# Substitutions in a minibinder against an HD domain-containing protein

The target is an HD domain-containing protein from Algoriphagus aquimarinus.

Target sequence: MQGYRTLRKRVLSNLEANLPKSLTYHALDHTLDVLNVCNQYIRREKLSEEDRYLLRMGAIVHDMGFLKGSSNHEEVGAGMAEIIMKDLGVKPKAIEQVKGLVMATKIPQSPKNHLQRIICDADLDYLGRQDYPEISEKLFEELKNMNVISTPQQWKDLQINFLKAHQYHTPFAIKNREPQKQIWLKKLLAS

Starting binder sequence: QRRFRLTLQESAKLNALRMFGVKIPGDEDAPGQVPEYTPEERREIREVMRENGLNVADSPDDQ

A model of the two together, with the target as the first chain:
Amino acid sequence: MQGYRTLRKRVLSNLEANLPKSLTYHALDHTLDVLNVCNQYIRREKLSEEDRYLLRMGAIVHDMGFLKGSSNHEEVGAGMAEIIMKDLGVKPKAIEQVKGLVMATKIPQSPKNHLQRIICDADLDYLGRQDYPEISEKLFEELKNMNVISTPQQWKDLQINFLKAHQYHTPFAIKNREPQKQIWLKKLLAS
Amino acid sequence: QRRFRLTLQESAKLNALRMFGVKIPGDEDAPGQVPEYTPEERREIREVMRENGLNVADSPDDQ
Repeated sequence: MQGYRTLRKRVLSNLEANLPKSLTYHALDHTLDVLNVCNQYIRREKLSEEDRYLLRMGAIVHDMGFLKGSSNHEEVGAGMAEIIMKDLGVKPKAIEQVKGLVMATKIPQSPKNHLQRIICDADLDYLGRQDYPEISEKLFEELKNMNVISTPQQWKDLQINFLKAHQYHTPFAIKNREPQKQIWLKKLLAS
Repeated sequence: QRRFRLTLQESAKLNALRMFGVKIPGDEDAPGQVPEYTPEERREIREVMRENGLNVADSPDDQ
């Protein structure tokens, strides 16, 4: 795919260097986690060459908006992605599809096609994994850094509400992630 | 307009409210729809990218 390697190098190095340090969850590690999970879907589903590059580009750029720190980081990030991908010679149709992938990750998620369902599930794959406590603690720290929440009870309530409202979109995640997510939810409700 | 002027703290508060299931005014207008940008918004985005070392060519479409 034209421009993909340059896009990956420039965006990932920029996220590592320039994301606010107060973003303990929305850091480079999150982008890499989402990219890694997208690669698992690519291999498992044997996605076409075009679709795998669209998905990888979407994963790489989906949180770029946090470089500005706006409330609409997906909208800002889609704009940043458009500008850099156009500069790199990515075709207009592919740019629009990648912007669609970025916008699909906005909560509440409402994906409109299969690639959008994949990136939505990749973005929240950790909810149904064994490392949920470790990763969620990074989000708690981030929300504390922003003075949005401050107490363990507020954090517990947020997690319960989010886990209840969240729905996986792909057959893989429904089968293989939803059961562990429900275990985490039950533990929170009993605690 | 407003979507580009919030602080990081204000942004995090709105996202936490979304996680609580609170409807945020403006979110419902075009959920998940690919956005269009005003020339001013495109210039602001380019400025942030330049400030972060993401150097990209200027475009007449931003005028």

All structures and effects here come from computation, not from experiment.

## Trial 1: Lys13Arg, Glu44Asp, Leu54Ala

With arginine in place of Lys13, aspartate in place of Glu44 and alanine in place of Leu54, the model predicts impaired binding. Binder positions 13 and 44 have little or no target contact in either form. Leu54 rests against the target's Arg10 and Asn14, whereas alanine only grazes Asn14, and nearby binder Val56 also loses packing. The shorter side chain is a plausible cause, though it is not tested alone. The starting design stays.

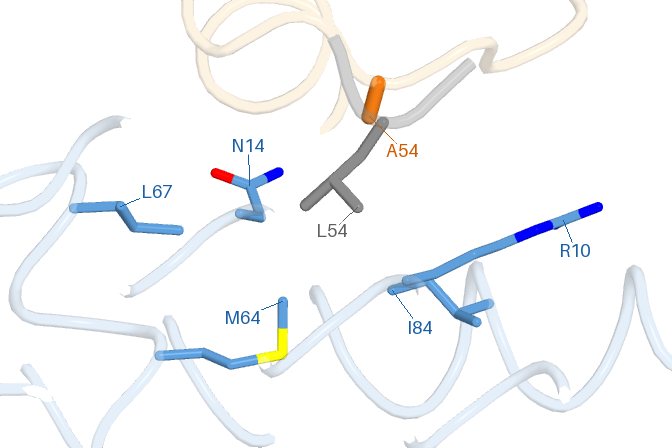
Alanine (orange) in place of binder Leu54 (gray), with target residues including Arg10 and Asn14 in blue. The close-ups each come from a single predicted structure, whose polar contacts are dashed; the text counts only contacts that most of the models share.

## Trial 2: Pro35Lys, Tyr37Asn, Arg42Ala

Applied to the starting design, lysine in place of Pro35, asparagine in place of Tyr37 and alanine in place of Arg42 are predicted to disfavor binding strongly. Beforehand, binder Pro35 sits against target Ala78 and Met103, binder Tyr37 hydrogen-bonds to the target backbone at Glu75 and Gly79, and binder Arg42 pairs with target Glu82. The variant cannot be placed reliably on the target, so the damage cannot be apportioned. It is discarded.

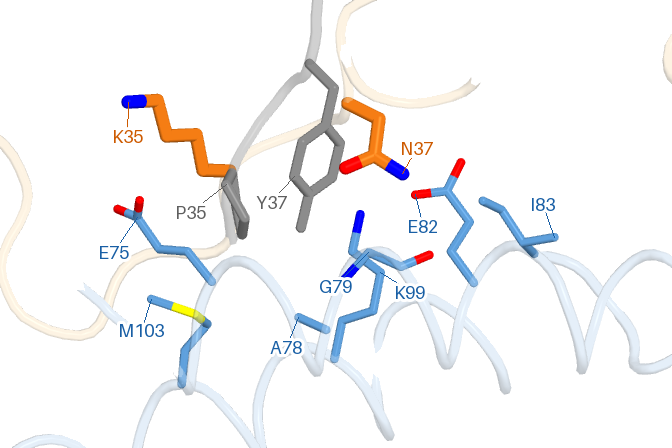
Asparagine in place of Tyr37 and lysine in place of Pro35, with target Glu75, Gly79, Lys99 and Met103.

## Trial 3: Leu6Ile, Ala12Ser, Pro35Glu

If the binder has isoleucine in place of Leu6, serine in place of Ala12 and glutamate in place of Pro35, binding is likely to be poorer. The first two substitutions loosen packing against target Ser71 and Met146, respectively. Glutamate keeps neither proline's packing nor its backbone hydrogen bond to target Lys99, and the binder shifts. Any of these losses could matter, and none of the substitutions is kept.

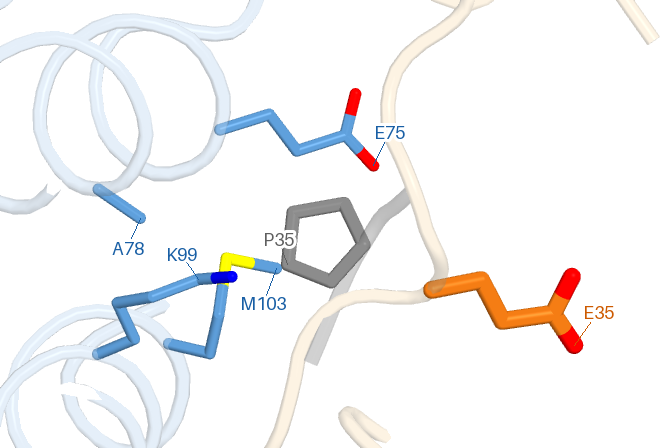
Glutamate in place of Pro35, with target Ala78, Lys99 and Met103.

## Trial 4: Tyr37Phe, Arg46Ile, Asn55Ile

Modelled binding is essentially unaltered with phenylalanine in place of Tyr37 and isoleucine in place of both Arg46 and Asn55. Lacking a hydroxyl, phenylalanine gives up tyrosine's hydrogen bonds to the target backbone. Binder Ile46 only brushes target Ile83, while binder Ile55 trades a backbone hydrogen bond to target Arg10 for nonpolar contact with target Ile83 and Ile84. Gains may offset losses, and the starting design stays.

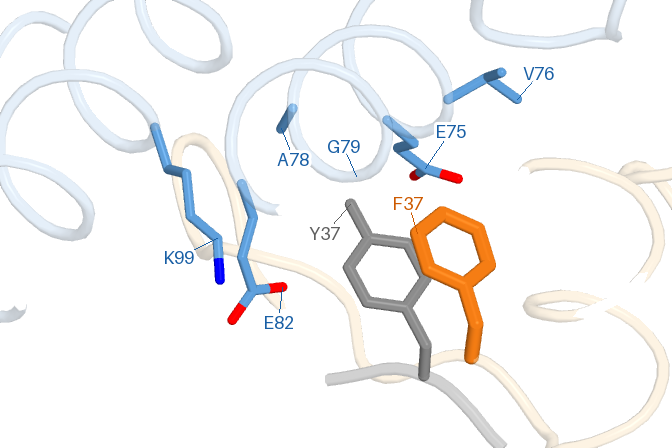
Phenylalanine in place of Tyr37, with target Glu75, Val76 and Gly79.

## Trial 5: Arg42Tyr

Tyrosine in place of Arg42 is predicted to disfavor binding. The salt bridge to target Glu82 disappears, the tyrosine finds no lasting partner, and the binder sits differently on the target. This trial alone cannot separate the loss of a charge from the arrival of a bulky ring. Arginine is retained.

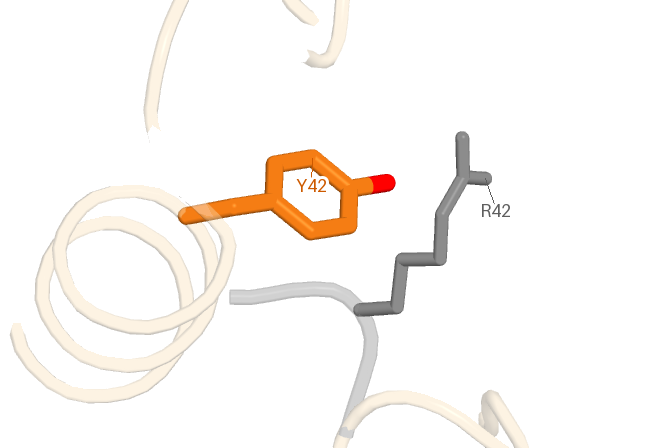
Tyrosine in place of Arg42, with the old binder laid onto the new pose.

## Trial 6: Phe20Trp

With tryptophan in place of Phe20, binding is likely to be comparable. Phenylalanine lies against target Asp157, Leu158 and Asn161, and tryptophan keeps the first two. A larger ring appears to add nothing on this partly polar surface, and it is not adopted.

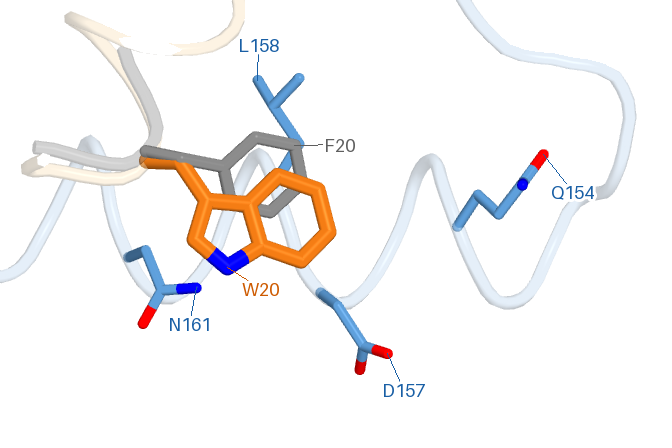
Tryptophan in place of Phe20, with target Asp157, Leu158 and Asn161.

## Trial 7: Gln9Glu

For glutamate in place of Gln9, the model predicts little change in binding. Both side chains lean on target Met146. Glutamate cannot donate glutamine's hydrogen bond to that residue's backbone, but it forms one with target Asn147. The exchange seems even, and glutamine stays.

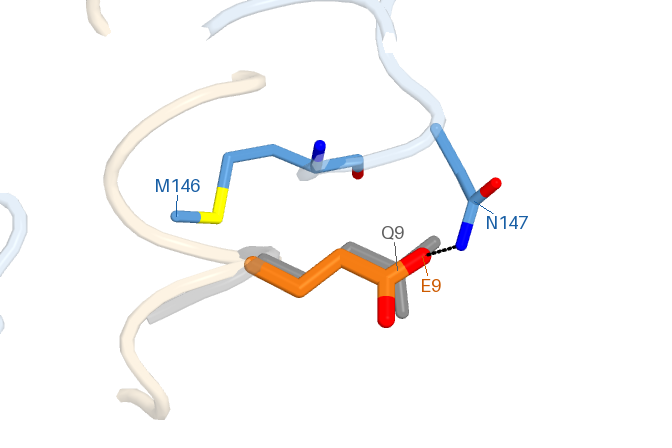
Glutamate in place of Gln9, with target Met146 and Asn147.

## Trial 8: Leu14Ser, Arg18Tyr, Leu54Met

Applied together, serine in place of Leu14, tyrosine in place of Arg18 and methionine in place of Leu54 are expected to disfavor binding. Binder position 14 has no stable contact either way. Tyrosine removes a positive charge near target Lys106 and adds contact with target Pro108, while methionine exchanges target Arg10 for Met64. These changes do not obviously explain the decline, although packing lost by binder Met19 and Val56 may contribute. The set is dropped.

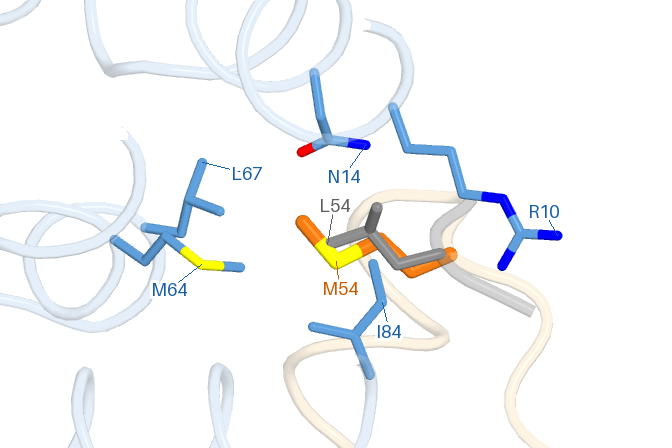
Methionine in place of Leu54, with target Arg10, Asn14 and Met64.

## Trial 9: Arg42Ile

If isoleucine is put in place of Arg42, binding is likely to be comparable. Like tyrosine, it loses the salt bridge to target Glu82 and makes no lasting contact itself, though binder Met49 gains packing against target Ile84. The bridge thus appears dispensable, and its loss alone probably does not explain trial 5. The starting design remains the best so far.

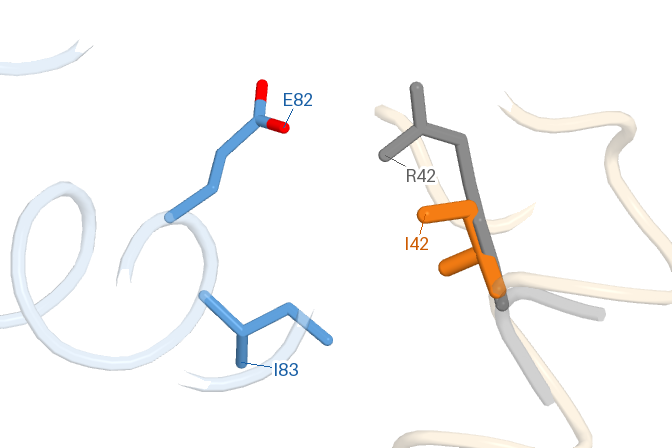
Isoleucine in place of Arg42, with target Glu82 and Ile83.

## Trial 10: Phe20Gln

The model predicts improved binding for glutamine in place of Phe20. Glutamine still lies against target Leu158 and Asn161 but no longer against Asp157. No added contact explains the gain, but a flexible amide may suit this partly polar patch better than either aromatic ring. This becomes the best design so far.

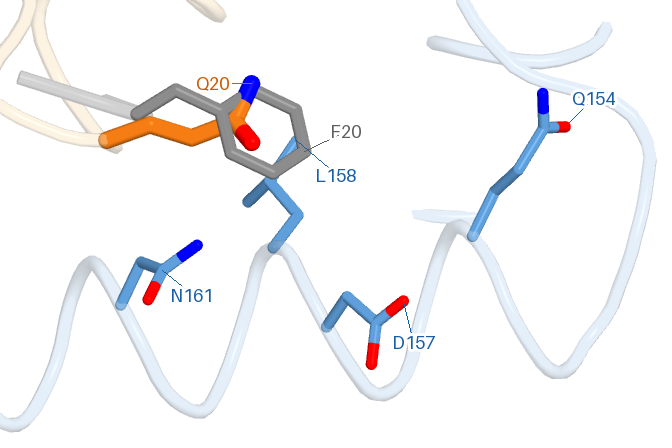
Glutamine in place of Phe20, with target Asp157, Leu158 and Asn161.

## Trial 11: Leu8Pro

Applied to the best design so far, proline in place of Leu8 is predicted to be binding-neutral. Leucine nestles against target Leu23, Gly69 and Met146 and shares a backbone hydrogen bond with Gly69. Proline, which has no backbone NH, only skims this site. Binder Gln20 gains a hydrogen bond to target Asn161, but other contacts disappear, so the tolerance is largely unexplained. Leucine stays.

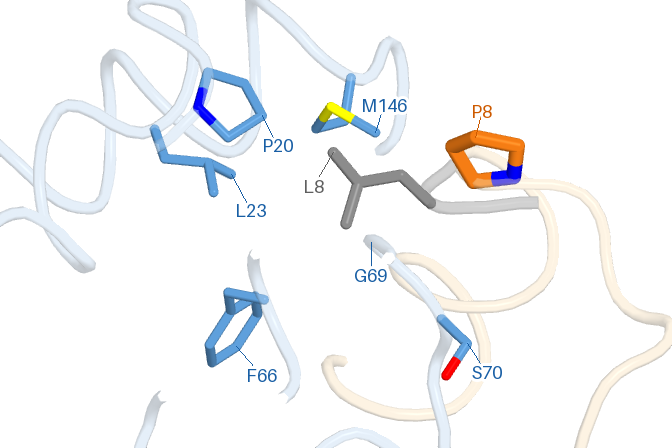
Proline in place of Leu8, with target Leu23, Gly69 and Met146.

## Trial 12: Leu8Arg, Ala16His, Arg42Ser

With arginine in place of Leu8, histidine in place of Ala16 and serine in place of Arg42, binding is likely to be poorer. The new arginine leaves target Leu23 and Met146 and hydrogen-bonds to the target backbone at Phe66 and Leu67. Histidine presses against target Val148, Ile149 and Leu158, and serine loses the bridge to target Glu82. Polar groups in nonpolar surroundings may cost more than the new contacts return, but no substitution is isolated. None is kept.

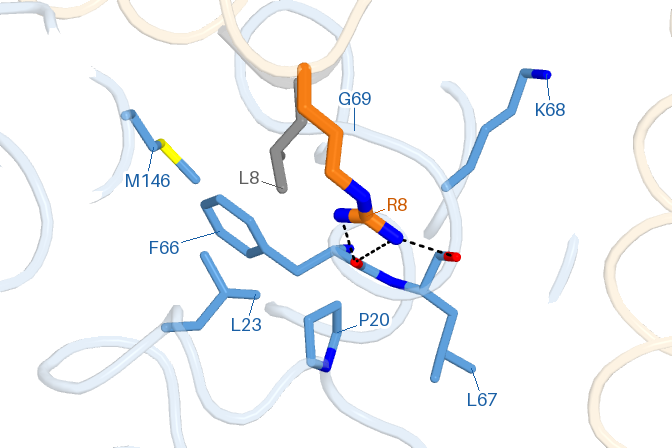
Arginine in place of Leu8, with target Leu23, Phe66, Leu67 and Met146.

## Trial 13: Phe4Leu, Val48Leu, Asn52Val

Modelled binding improves with leucine in place of both Phe4 and Val48 and valine in place of Asn52. Binder Leu4 still meets target Val76, and binder Leu48 still meets target Lys68. Valine preserves the hydrogen bonds to target Asn14 and Asn18, which use the binder's backbone, and may be a better neighbor for target Leu67.

Elsewhere, binder Arg2 gains a salt bridge to target Glu75 and binder Arg3 pairs its backbone with that of target Ser71, while binder Leu8 and Arg18 lose contacts. Credit belongs to the set, which is carried forward in the best design so far.

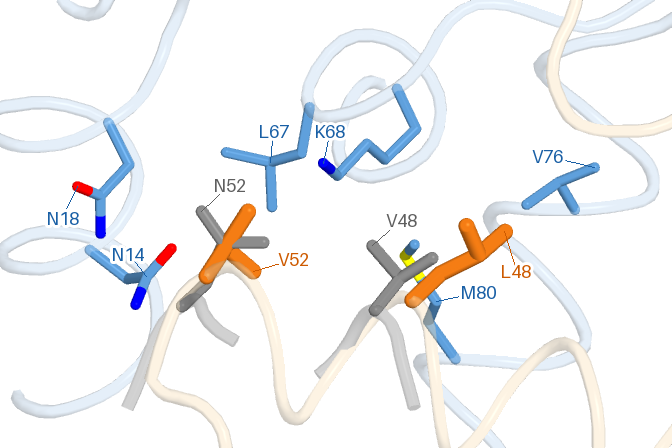
Valine in place of Asn52 and leucine in place of Val48, with target Asn14, Asn18, Leu67 and Lys68.

## Trial 14: Arg2Pro, Ser11Asp, Asp29Asn

Proline in place of Arg2, aspartate in place of Ser11 and asparagine in place of Asp29 together are predicted to disfavor binding. The new aspartate hydrogen-bonds to target Asn72 and His73 instead of Ser70, and binder position 29 remains without a stable partner. Proline forfeits the salt bridge to target Glu75, and binder Arg3 loses its backbone pairing with target Ser71. Loosening this loop may outweigh the new bonds. The set is rejected.

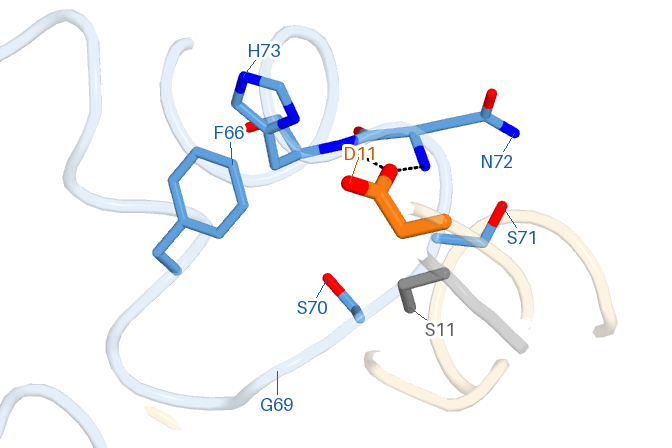
Aspartate in place of Ser11, with target Ser70, Ser71, Asn72 and His73.

## Trial 15: Leu54Glu

If glutamate stands in place of Leu54, binding is likely to be comparable. It keeps leucine's packing against target Asn14, adds a hydrogen bond there and forms a salt bridge with target Arg10. However, binder Asn55 loses its bond to that arginine and binder Val56 leaves target Ile84, perhaps cancelling the benefit. Leucine is retained.

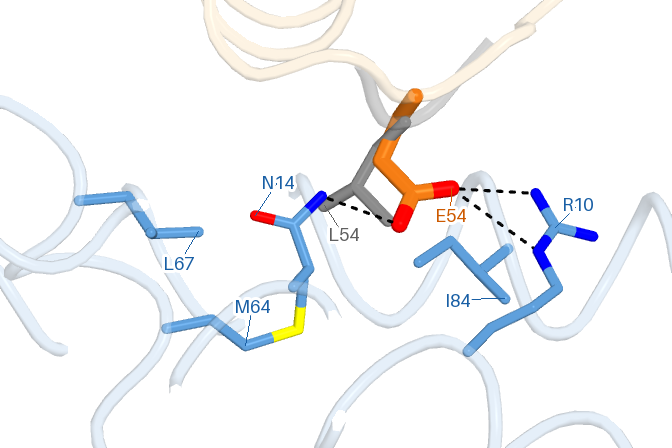
Glutamate in place of Leu54, with target Arg10, Asn14 and Ile84.

## Trial 16: Arg3Ala, Arg42Gln, Val56Ile

The model predicts essentially unaltered binding for alanine in place of Arg3, glutamine in place of Arg42 and isoleucine in place of Val56. Alanine keeps the bonds to target Ser71, which need only a backbone. Isoleucine covers target Ile83, Ile84 and Asp87 as valine does, and losing the bridge to target Glu82 is again tolerated. The best design so far is unchanged.

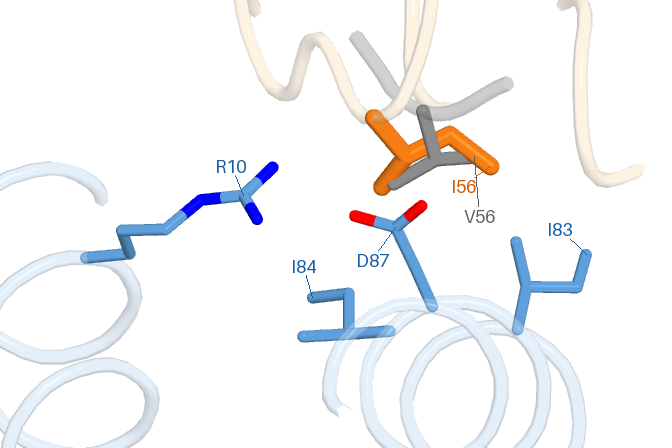
Isoleucine in place of Val56, with target Ile83, Ile84 and Asp87.

## Trial 17: Glu28Gly, Met49Glu, Asp61His

Applied to the best design so far, glycine in place of Glu28, glutamate in place of Met49 and histidine in place of Asp61 are predicted to disfavor binding strongly. Glycine removes a like charge near target Glu75, and histidine loses only a glancing contact with target Lys86. Binder Met49 lies on target Met80 and Ile83, but glutamate abandons them and the binder shifts. A charge facing this nonpolar patch is the likeliest cause, though it is not tested alone. The set is discarded.

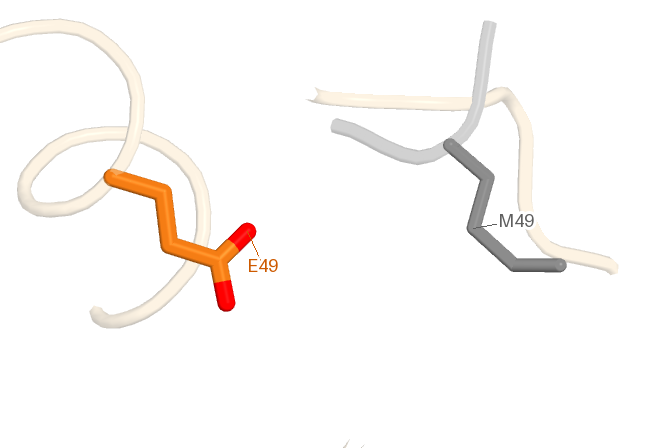
Glutamate in place of Met49, with the old binder laid onto the new pose.

## The final design and what the target wants

The best design overall comes from trial 13, and its predicted binding is far better than that of the start. It carries glutamine in place of Phe20, leucine in place of Phe4 and Val48, and valine in place of Asn52.

Final binder sequence: QRRLRLTLQESAKLNALRMQGVKIPGDEDAPGQVPEYTPEERREIRELMREVGLNVADSPDDQ

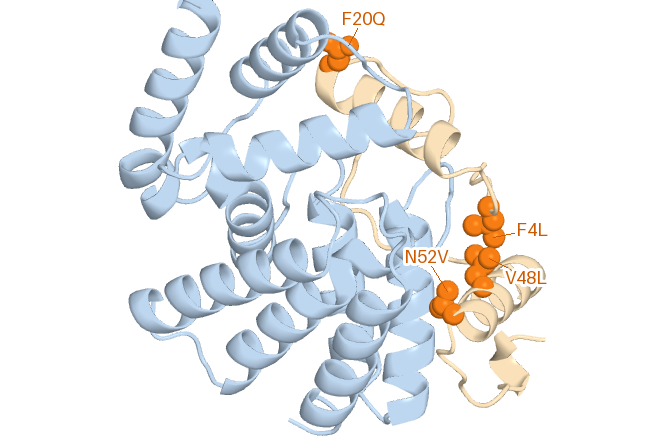
The final complex, with the target pale blue, the binder pale orange and side chains that differ from the start as orange spheres.

The predictions favor a binder that covers the target's nonpolar patches with nonpolar side chains. Binder Ile45, Met49 and Val56 cover the area around target Met80, Ile83 and Ile84, and binder Met19 meets target Leu139, Leu158 and Phe162. Beside it, at binder position 20, glutamine is preferred to the aromatic rings tried. Leucines at binder positions 4 and 48 with valine at 52 are favored as a group, alongside an N-terminal loop held against target Ser71 and Glu75.

The predictions also favor keeping binder Arg2, Pro35 and especially Met49, although that evidence comes from combined substitutions. Binder position 54 accepts leucine or glutamate, and position 42 can do without its salt bridge. The changes to avoid are tyrosine at binder position 42 and, probably, charges on the nonpolar patches or new hydrogen bonds bought at the expense of loop contacts.